The binder covers a patch of the target where helix and strands lie side by side: an oily strip of alanine, isoleucine and valine, bordered by charged and polar side chains. The target is a GIY-YIG domain-containing protein, and the binder is a nanobody. Structures and outcomes alike are computed, not measured: what each edit does is inferred from how a structure prediction model rates the interface.

Target sequence: MSEQTSIWFLYVIRTAKQSLYTGITTDVQRRLRQHQNNKGAKHLKGHQDLKVVYQVKVGGRSLALKLEYRIKHLSKKDKEALIIQSPDLNNLLKLLDK

Starting nanobody: QVQLQESGGGLVQAGGSLRLSCAASGQTSSIHAAGWFRQAPGKEREFVALILSEGGRTYYADSVQGRFTISRDNAETTVYLQMNSLKPEDTAVYYCAAVMLLSGGFSLRKQYWGQGTQVTVSS

Folding the sequences together gives this model.
Amino acid sequence: MSEQTSIWFLYVIRTAKQSLYTGITTDVQRRLRQHQNNKGAKHLKGHQDLKVVYQVKVGGRSLALKLEYRIKHLSKKDKEALIIQSPDLNNLLKLLDK
Amino acid sequence: QVQLQESGGGLVQAGGSLRLSCAASGQTSSIHAAGWFRQAPGKEREFVALILSEGGRTYYADSVQGRFTISRDNAETTVYLQMNSLKPEDTAVYYCAAVMLLSGGFSLRKQYWGQGTQVTVSS
Repeated sequence: MSEQTSIWFLYVIRTAKQSLYTGITTDVQRRLRQHQNNKGAKHLKGHQDLKVVYQVKVGGRSLALKLEYRIKHLSKKDKEALIIQSPDLNNLLKLLDK
Repeated sequence: QVQLQESGGGLVQAGGSLRLSCAASGQTSSIHAAGWFRQAPGKEREFVALILSEGGRTYYADSVQGRFTISRDNAETTVYLQMNSLKPEDTAVYYCAAVMLLSGGFSLRKQYWGQGTQVTVSS
């Protein structure tokens, strides 16, 4: 088990084709560059005009993974609404508990 | 910096119509998406409608689908919400929101809320 203290972020990326990708990372800018250079997720391979349209600081990895799962399973409408609402962690937790 | 100013709220009888406006000022060329949320007393703020700048795709909450229409002007500085067939349960403060992606960096993102406009629908 790593003794390194890491702070995890949840993020959402929009592609040029208007699809949405949800992920977690400890460094959103580094992860975005990896995706843009085709060193990231398969779903983003070949996409060069990627935009981070939402991010939130989560903290622990376990919670970040839970939130990632929950957000990936939202409808497109609900993801788009989430993006514009831009909740902080506390408000995101409230939104998803319902 | 961007500022959002809502207008068009008021008192209307059930079945009536109102048109809300959200005027964006400042560095508005980077608006990525804009929308409307509403909050009734004692309730959480809820999604109403949104429009994406690229392609103009719109989305609506189920409770307003078919009654409300979101649109924007040609300059993309004002977003409208046309509200028809209003019901007492539409009574709320309506807030405009926008997400900006600044052209200086692909990952730069800012989100703004307006101050809200009251809509009251009497039975």

Numbering is sequential along each chain, not an antibody scheme. In the starting model, the binder's Leu50 and Leu52 (CDR2) pack on the target's helix, around Glu80, Ala81 and Ile84, with Leu52 also reaching Arg14. Tyr59 lies over Lys76, Lys77 and Glu80, and Asp62 forms a salt bridge with Lys77. His32 (CDR1) and Glu54 (CDR2) hydrogen-bond to Arg14 and Gln18 on the strands. In CDR3, Val99 packs on Ile84, while Arg109 and Gln111 hydrogen-bond along Val53 and Ile83 to Ser86. This is the first working design.

### A33I/R109Y

Would the A33I/R109Y variant, edited in CDR1 and CDR3, be a stronger or a weaker candidate for binding the target?

Prediction: Weaker, it seems. Ile33 adds packing on Ile83 to Ala33's contact with Ile84. But Arg109's hydrogen bonds to Val53, Ile83 and Ser86 go, and Tyr109 packs on Tyr54 and Gln55 instead. Losing that polar network may outweigh the extra grease. The working design stays as it is.

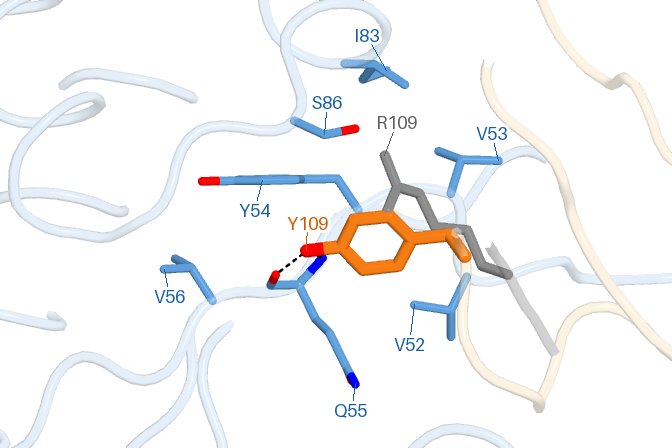
Close-up of R109Y near the target's Val53, Tyr54 and Gln55, with the old side chain gray, the new one orange and target residues blue. Dashes in these pictures mark polar contacts in a single prediction; the text goes by what most predictions agree on, which may be fewer bonds.

### G35Y/L50G/Y59S/S107G

State whether G35Y/L50G/Y59S/S107G, spread over all three CDRs, is favourable or unfavourable for binding.

Prediction: Unfavourable, by a wide margin. The model finds no placement it trusts, so only the old contacts can be read. Leu50 packs on Glu80, Ala81 and Ile84, and Tyr59 on Lys76, Lys77 and Glu80; glycine and serine are probably too small to replace them. The edits are dropped.

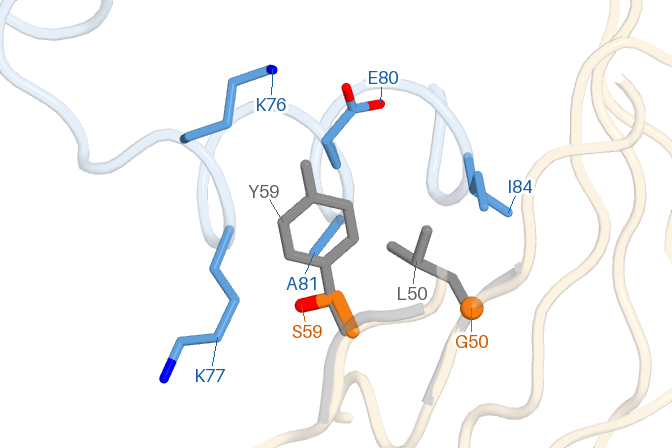
Close-up of Y59S and L50G laid onto the earlier pose, with the target's Lys76, Lys77, Glu80, Ala81 and Ile84.

### L52F/Y59L

Is the L52F/Y59L variant, with both edits in CDR2, predicted to bind the target more strongly?

Prediction: No, it appears to bind far more weakly, with no dependable pose. Leu52 normally packs on Arg14 and Glu80, and Tyr59 on Glu80 and the two lysines. Leucine at 59 stays oily but gives up tyrosine's aromatic ring and polar group, a possible cost beside charged residues. The working design is unchanged.

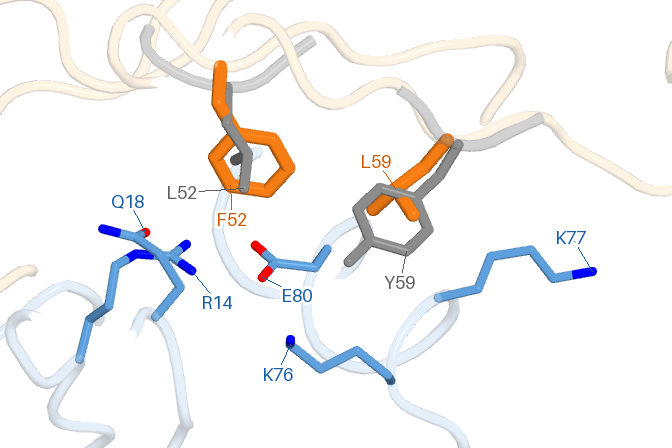
Close-up of Y59L and L52F laid onto the earlier pose, with the target's Arg14, Gln18, Lys76, Lys77 and Glu80.

### G35F/L50F/L52D/R109T

Tell me whether G35F/L50F/L52D/R109T, spanning the three CDRs, affects how the binder binds the target.

Prediction: It seems to: binding weakens greatly, and the model cannot settle on a complex. Of the four edits, L52D has the clearest drawback: it swaps an oily side chain for a negative one near negative Glu80. That is only a suspicion, since nothing separates it from the others. None is kept.

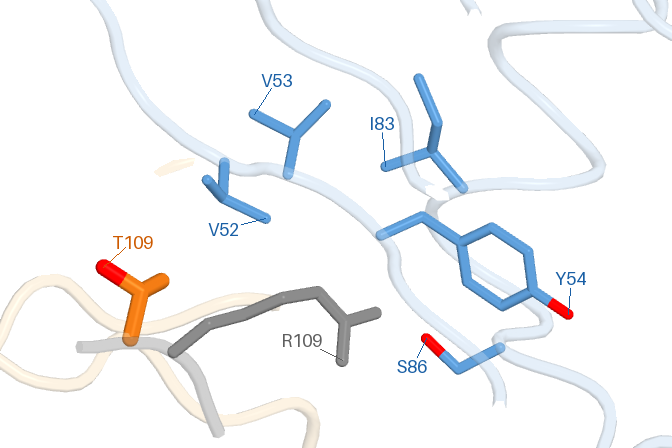
Close-up of R109T laid onto the earlier pose, with the target's Val52, Val53, Tyr54, Ile83 and Ser86.

### L52F/Y59V/L101M/R109L

Would the L52F/Y59V/L101M/R109L variant, edited in CDR2 and CDR3, be a stronger or a weaker candidate for binding the target?

Prediction: Much weaker, it seems, and again without a reliable pose. Every replacement is oily. That may be the trouble at 109, where arginine hydrogen-bonds to Val53, Ile83 and Ser86 and leucine's side chain cannot. The working design carries on untouched.

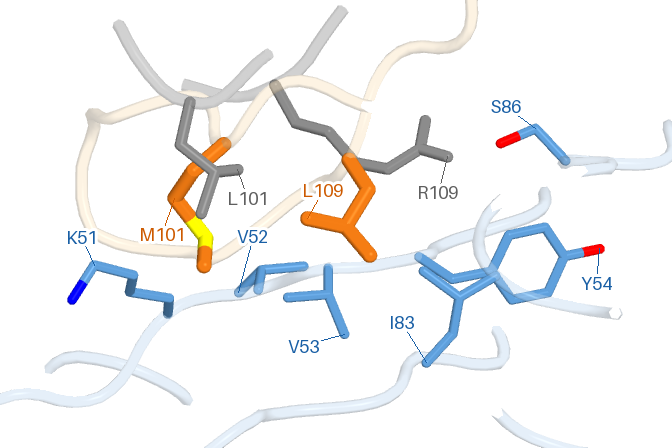
Close-up of R109L and L101M laid onto the earlier pose, with the target's Lys51, Val52, Val53, Tyr54, Ile83 and Ser86.

### A97E/L101W

State whether A97E/L101W, both in CDR3, is favourable or unfavourable for binding.

Prediction: Unfavourable, strongly so, with the binder's placement left uncertain. Ala97 sits lightly against Ile84, and Leu101 packs on Lys51. Glutamate would bring a negative charge to an oily neighbour, a plausible penalty, though the tryptophan could matter as much. Both edits are set aside.

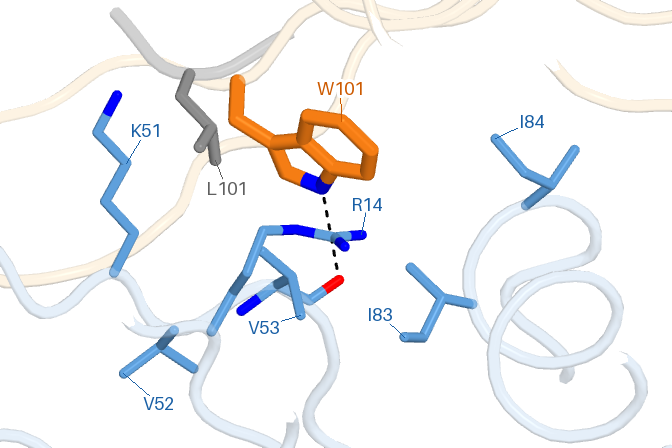
Close-up of L101W, with the target's Arg14, Lys51, Val52, Val53, Ile83 and Ile84.

### E54D/F106R

Is the E54D/F106R variant, edited in CDR2 and CDR3, predicted to bind the target more strongly?

Prediction: No, it appears to bind more weakly. Asp54 keeps the hydrogen bond to Gln18, as another acid might. Phe106 only brushes Gln36 and Val52, and Arg106 holds no lasting contact at all. Elsewhere, Ala33 loses Ile84 while Leu101 gains Val53. These modest shifts don't fully explain the result, and the edits are not kept.

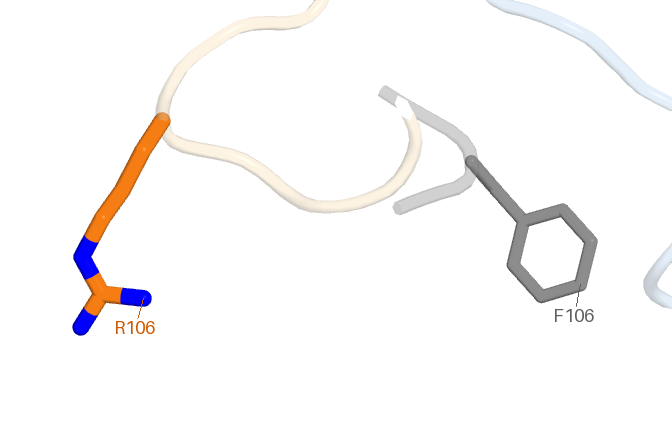
Close-up of F106R, the old binder laid onto the new pose, with no target residue close enough to be drawn.

### G35R/L50F/L52E/R109Q

Tell me whether G35R/L50F/L52E/R109Q, across the three CDRs, affects how the binder binds the target.

Prediction: It seems to: binding weakens greatly. The binder shifts, and although Arg35 hydrogen-bonds to the backbone of Ile83 and Ile84, much else is lost. Phe50 keeps only Ile84, Glu52 holds nothing, Gln109 keeps only Val53, and His32 leaves Arg14. The shift also brings the binder's Glu44 near Asp88, where like charges probably repel. The previous design remains in use.

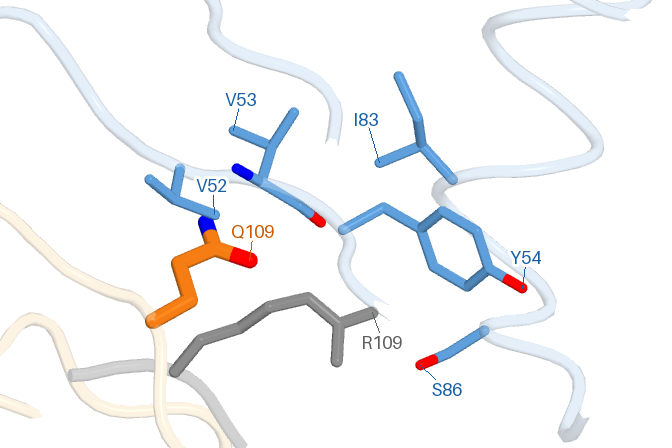
Close-up of R109Q, with the target's Val52, Val53, Tyr54, Ile83 and Ser86.

### L101R/R109W

Would the L101R/R109W variant, with both edits in CDR3, be a stronger or a weaker candidate for binding the target?

Prediction: Much weaker, it seems. The pose moves, Arg101 finds no stable partner, and Trp109 only grazes Val52 and Val53, without arginine's hydrogen bonds. Arginine at 101 also faces a poor match in Lys51, since both are positive, which may help push the loop away. Neither edit is adopted.

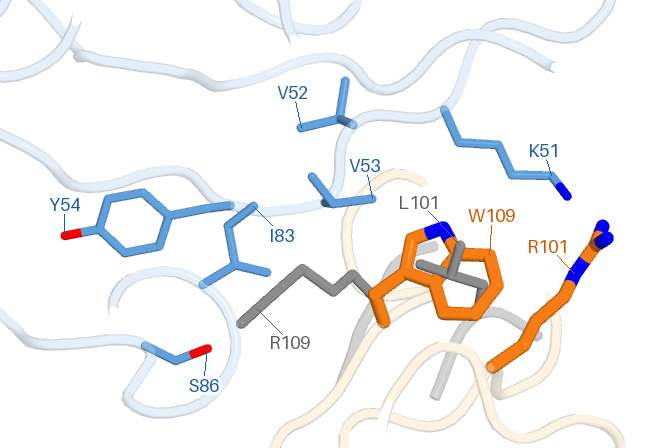
Close-up of R109W and L101R, with the target's Lys51, Val52, Val53, Tyr54, Ile83 and Ser86.

### G35S/L50S/V99P/Q111E

State whether G35S/L50S/V99P/Q111E, touching every CDR, is favourable or unfavourable for binding.

Prediction: Unfavourable, by a large margin, and the modelled complex is too uncertain to read. Before the edits, Leu50 and Val99 both pack on Ile84, and Gln111 hydrogen-bonds to that residue's backbone. Small, polar serine probably serves the oily patch worse than leucine, but the four edits cannot be told apart. The starting sequence is still the working design.

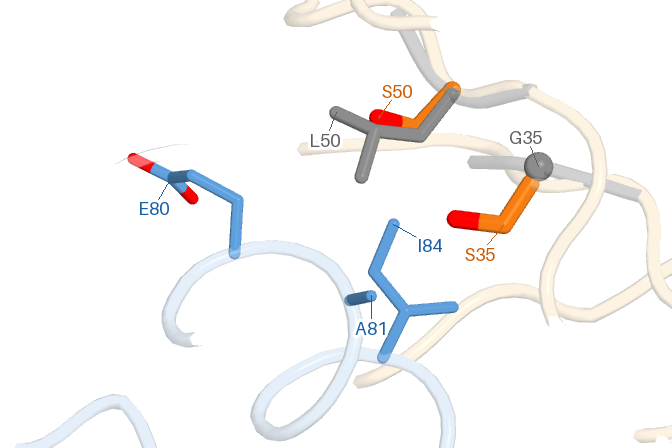
Close-up of L50S and G35S laid onto the earlier pose, with the target's Glu80, Ala81 and Ile84.

### A33I/V99H/S107G/R109Y

Is the A33I/V99H/S107G/R109Y variant, edited in CDR1 and CDR3, predicted to bind the target more strongly?

Prediction: Yes, it appears to bind more strongly. A33I and R109Y fall short as a pair, so adding V99H and S107G makes the difference, though which of the two matters is not isolated. His99 hydrogen-bonds to the backbone of Val53 and packs on Val53, Ile83 and Ile84, where valine reaches only Ile84. Histidine can be both polar and flat-faced, which plausibly suits this spot. Gly107 adds little contact. All four edits are carried forward.

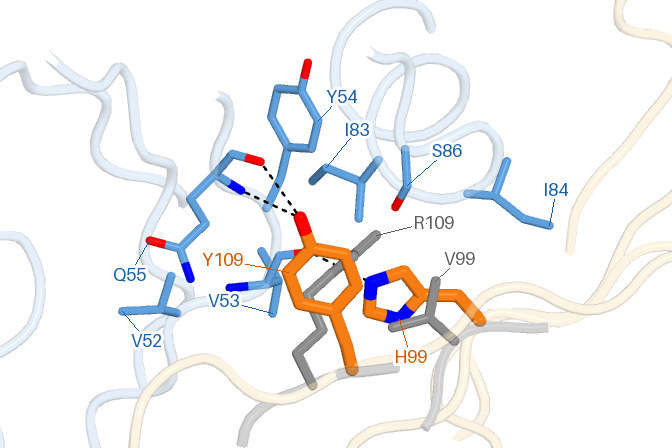
Close-up of R109Y and V99H, with the target's Val52, Val53, Tyr54, Gln55, Ile83, Ile84 and Ser86.

### I33L/A34E

Tell me whether I33L/A34E, neighbouring edits in CDR1, affects how the binder binds the target.

Prediction: It seems to: binding weakens greatly. Ile33 packs on Ile83 and Ile84, but Leu33 holds neither, and Glu34 finds no partner. His32 also loses its hydrogen bond to Arg14. A charged glutamate where alanine grazes Ile84 is a likely burden, though I33L is not cleared. The four carried edits stand alone.

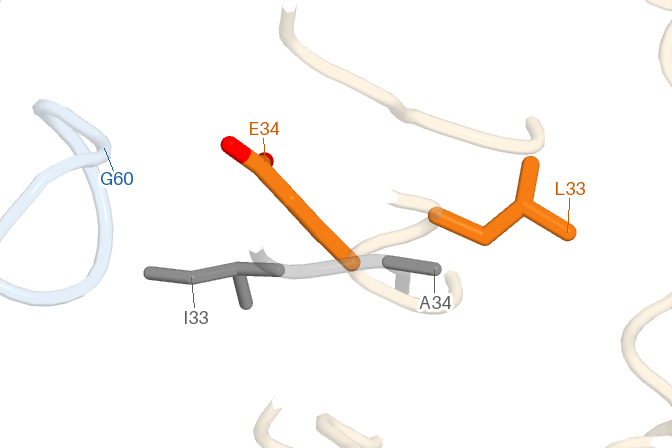
Close-up of I33L and A34E, the old binder laid onto the new pose, with the target's Gly60.

### H32E/E54A

Would the H32E/E54A variant, edited in CDR1 and CDR2, be a stronger or a weaker candidate for binding the target?

Prediction: Neither; it seems equivalent. Glu32 trades histidine's hydrogen bond and packing for a salt bridge with Arg14, a natural pairing of opposite charges. Ala54 still packs on Gln18, as Glu54 does. Any gain and loss may cancel. With no advantage shown, the working design keeps His32 and Glu54.

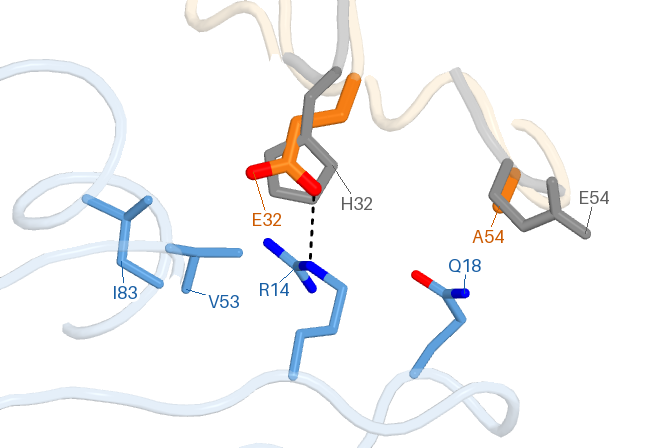
Close-up of H32E and E54A, with the target's Arg14, Gln18, Val53 and Ile83.

### F106L/Q111T

State whether F106L/Q111T, both in CDR3, is favourable or unfavourable for binding.

Prediction: Favourable. Gln111 has only light contacts here, whereas Thr111 hydrogen-bonds to Ser86 and to the backbone of Ile84. A small polar side chain seems to fit. His99 gains a hydrogen bond to Ser86 as well. Leu106 gives up phenylalanine's packing on the target's Gln29 and Leu32, and Leu101 lets go of Lys51 and Val53, so those contacts look dispensable. Both edits join the working design.

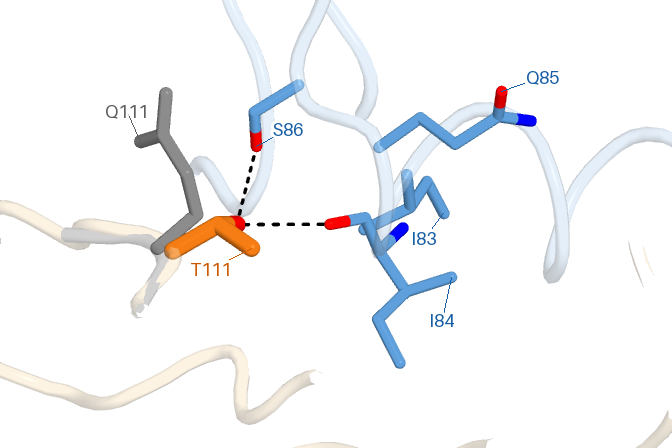
Close-up of Q111T, with the target's Ile83, Ile84, Gln85 and Ser86.

### H32F/L52G

Is the H32F/L52G variant, edited in CDR1 and CDR2, predicted to bind the target more strongly?

Prediction: No, it appears to bind more weakly. Phe32 and Gly52 both lose touch with the target, so Arg14 is left without His32's hydrogen bond or Leu52's packing. Phenylalanine's side chain cannot hydrogen-bond and glycine has almost no side chain, which probably explains the gap. The edits go no further.

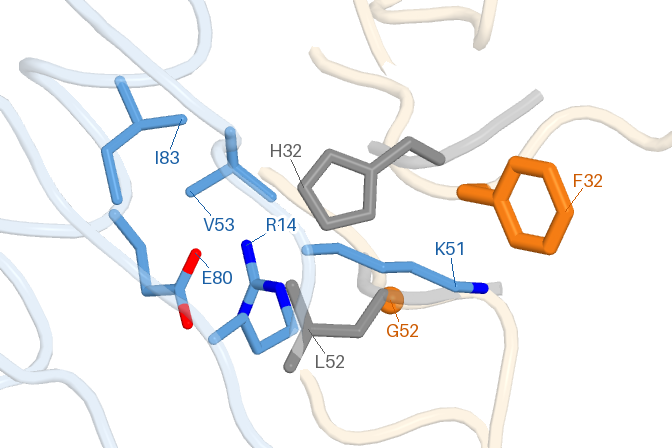
Close-up of H32F and L52G, with the target's Arg14, Lys51, Val53, Glu80 and Ile83.

### E54M/H99L

Tell me whether E54M/H99L, in CDR2 and CDR3, affects how the binder binds the target.

Prediction: It seems to: binding weakens greatly, and the binder adopts a different pose. His99 hydrogen-bonds to Ser86 and the backbone of Val53; Leu99 merely grazes Lys77 and Ala81. Met54 loses Gln18. Leucine's inability to replace histidine's polar contacts is a reasonable suspect. His99 and Glu54 stay.

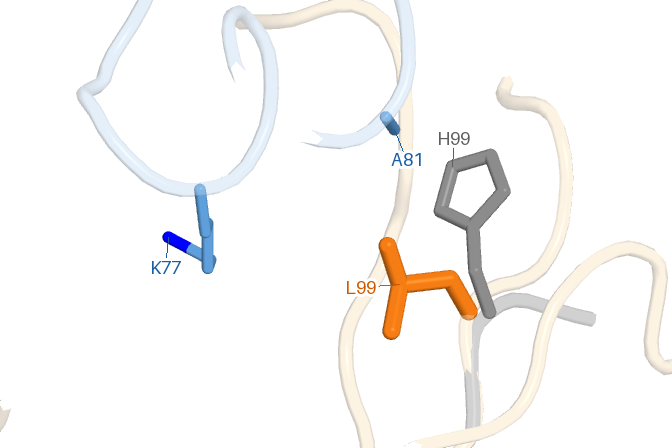
Close-up of H99L, the old binder laid onto the new pose, with the target's Lys77 and Ala81.

### G35R/E54Q/A97M/T111L

Would the G35R/E54Q/A97M/T111L variant, edited in all three CDRs, be a stronger or a weaker candidate for binding the target?

Prediction: Much weaker, it seems, with no pose to rely on. Thr111 hydrogen-bonds to Ser86 and the backbone of Ile84, which leucine's side chain cannot do. Ala97 packs on Ile84, and methionine there is bulkier. Any of the four could be at fault, and none is retained.

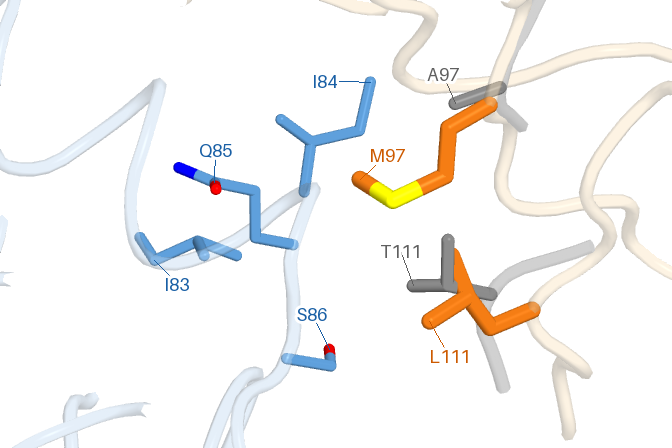
Close-up of T111L and A97M laid onto the earlier pose, with the target's Ile83, Ile84, Gln85 and Ser86.

### G35K/Y109I

State whether G35K/Y109I, in CDR1 and CDR3, is favourable or unfavourable for binding.

Prediction: Unfavourable, and heavily so; the model offers no convincing complex. Tyr109 packs on Val52 and Val53. Isoleucine is oily too but lacks the broad aromatic ring, while lysine brings a charge close to Ile84. Either could hurt. The working design holds.

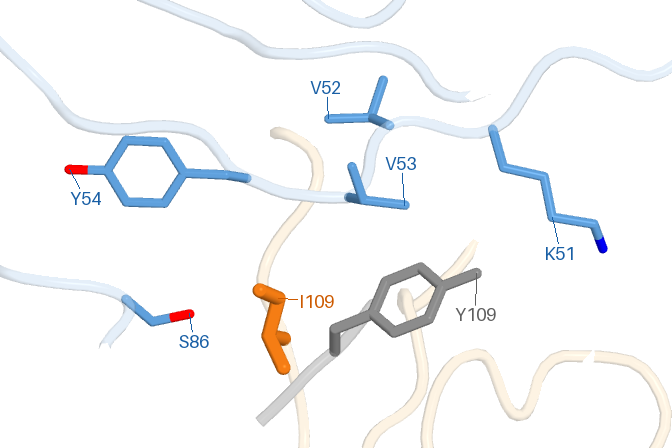
Close-up of Y109I, with the target's Lys51, Val52, Val53, Tyr54 and Ser86.

### I33Y/L52A

Is the I33Y/L52A variant, edited in CDR1 and CDR2, predicted to bind the target more strongly?

Prediction: No, it appears to bind far more weakly. Tyr33 leaves Ile83 and Ile84 to hydrogen-bond with Arg14 and pack on Arg14 and Glu80, while His32 loses Arg14 and Val53. Ala52 reaches nothing, probably because it is too short. The new contacts seem to replace old ones rather than add to them. Neither edit is kept.

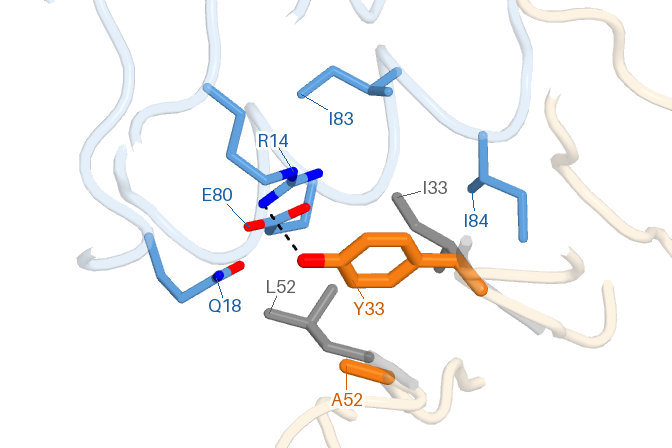
Close-up of I33Y and L52A, with the target's Arg14, Gln18, Glu80, Ile83 and Ile84.

### What this target wants from a binder

The overall best is the start plus A33I, V99H, F106L, S107G, R109Y and Q111T, and it is predicted to be a far stronger candidate than the start.

Final design: QVQLQESGGGLVQAGGSLRLSCAASGQTSSIHIAGWFRQAPGKEREFVALILSEGGRTYYADSVQGRFTISRDNAETTVYLQMNSLKPEDTAVYYCAAHMLLSGGLGLYKTYWGQGTQVTVSS

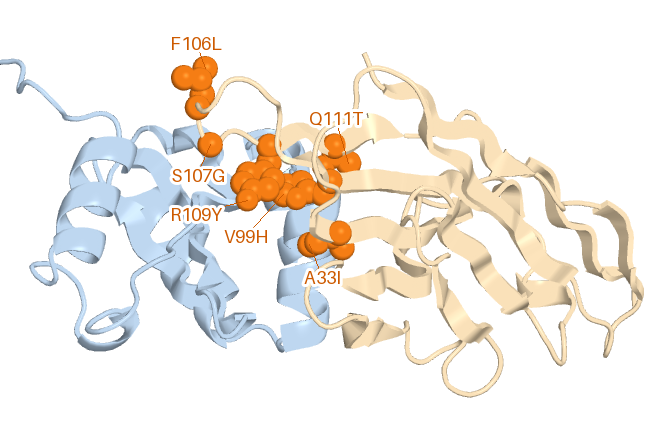
The whole final complex, target pale blue and binder pale orange, with side chains that differ from the start as orange spheres.

The predictions favor oily side chains against the target's helix. Leu50 and Leu52 are best left alone: every replacement tried, small, charged or aromatic, sits in a losing variant. So does every replacement of Tyr59. Isoleucine serves at 33, though it wins only in company, and leucine and tyrosine there both appear in losing variants.

In CDR3, the predictions favor side chains that combine packing with hydrogen bonding: histidine at 99, beside Val53 and Ser86, and small, polar threonine at 111. Tyrosine at 109 works alongside His99, but not with A33I alone. Near Arg14, histidine or glutamate at 32 looks acceptable. Position 54 seems tolerant of alanine, at least when paired with H32E.

What to avoid is bulk or charge at Gly35, where all five residues tried, even small serine, belong to losing variants. Glutamate at 34 or 97 looks equally unwise beside Ile84. Most of these edits are tested in groups, so each lesson about a single position remains an inference.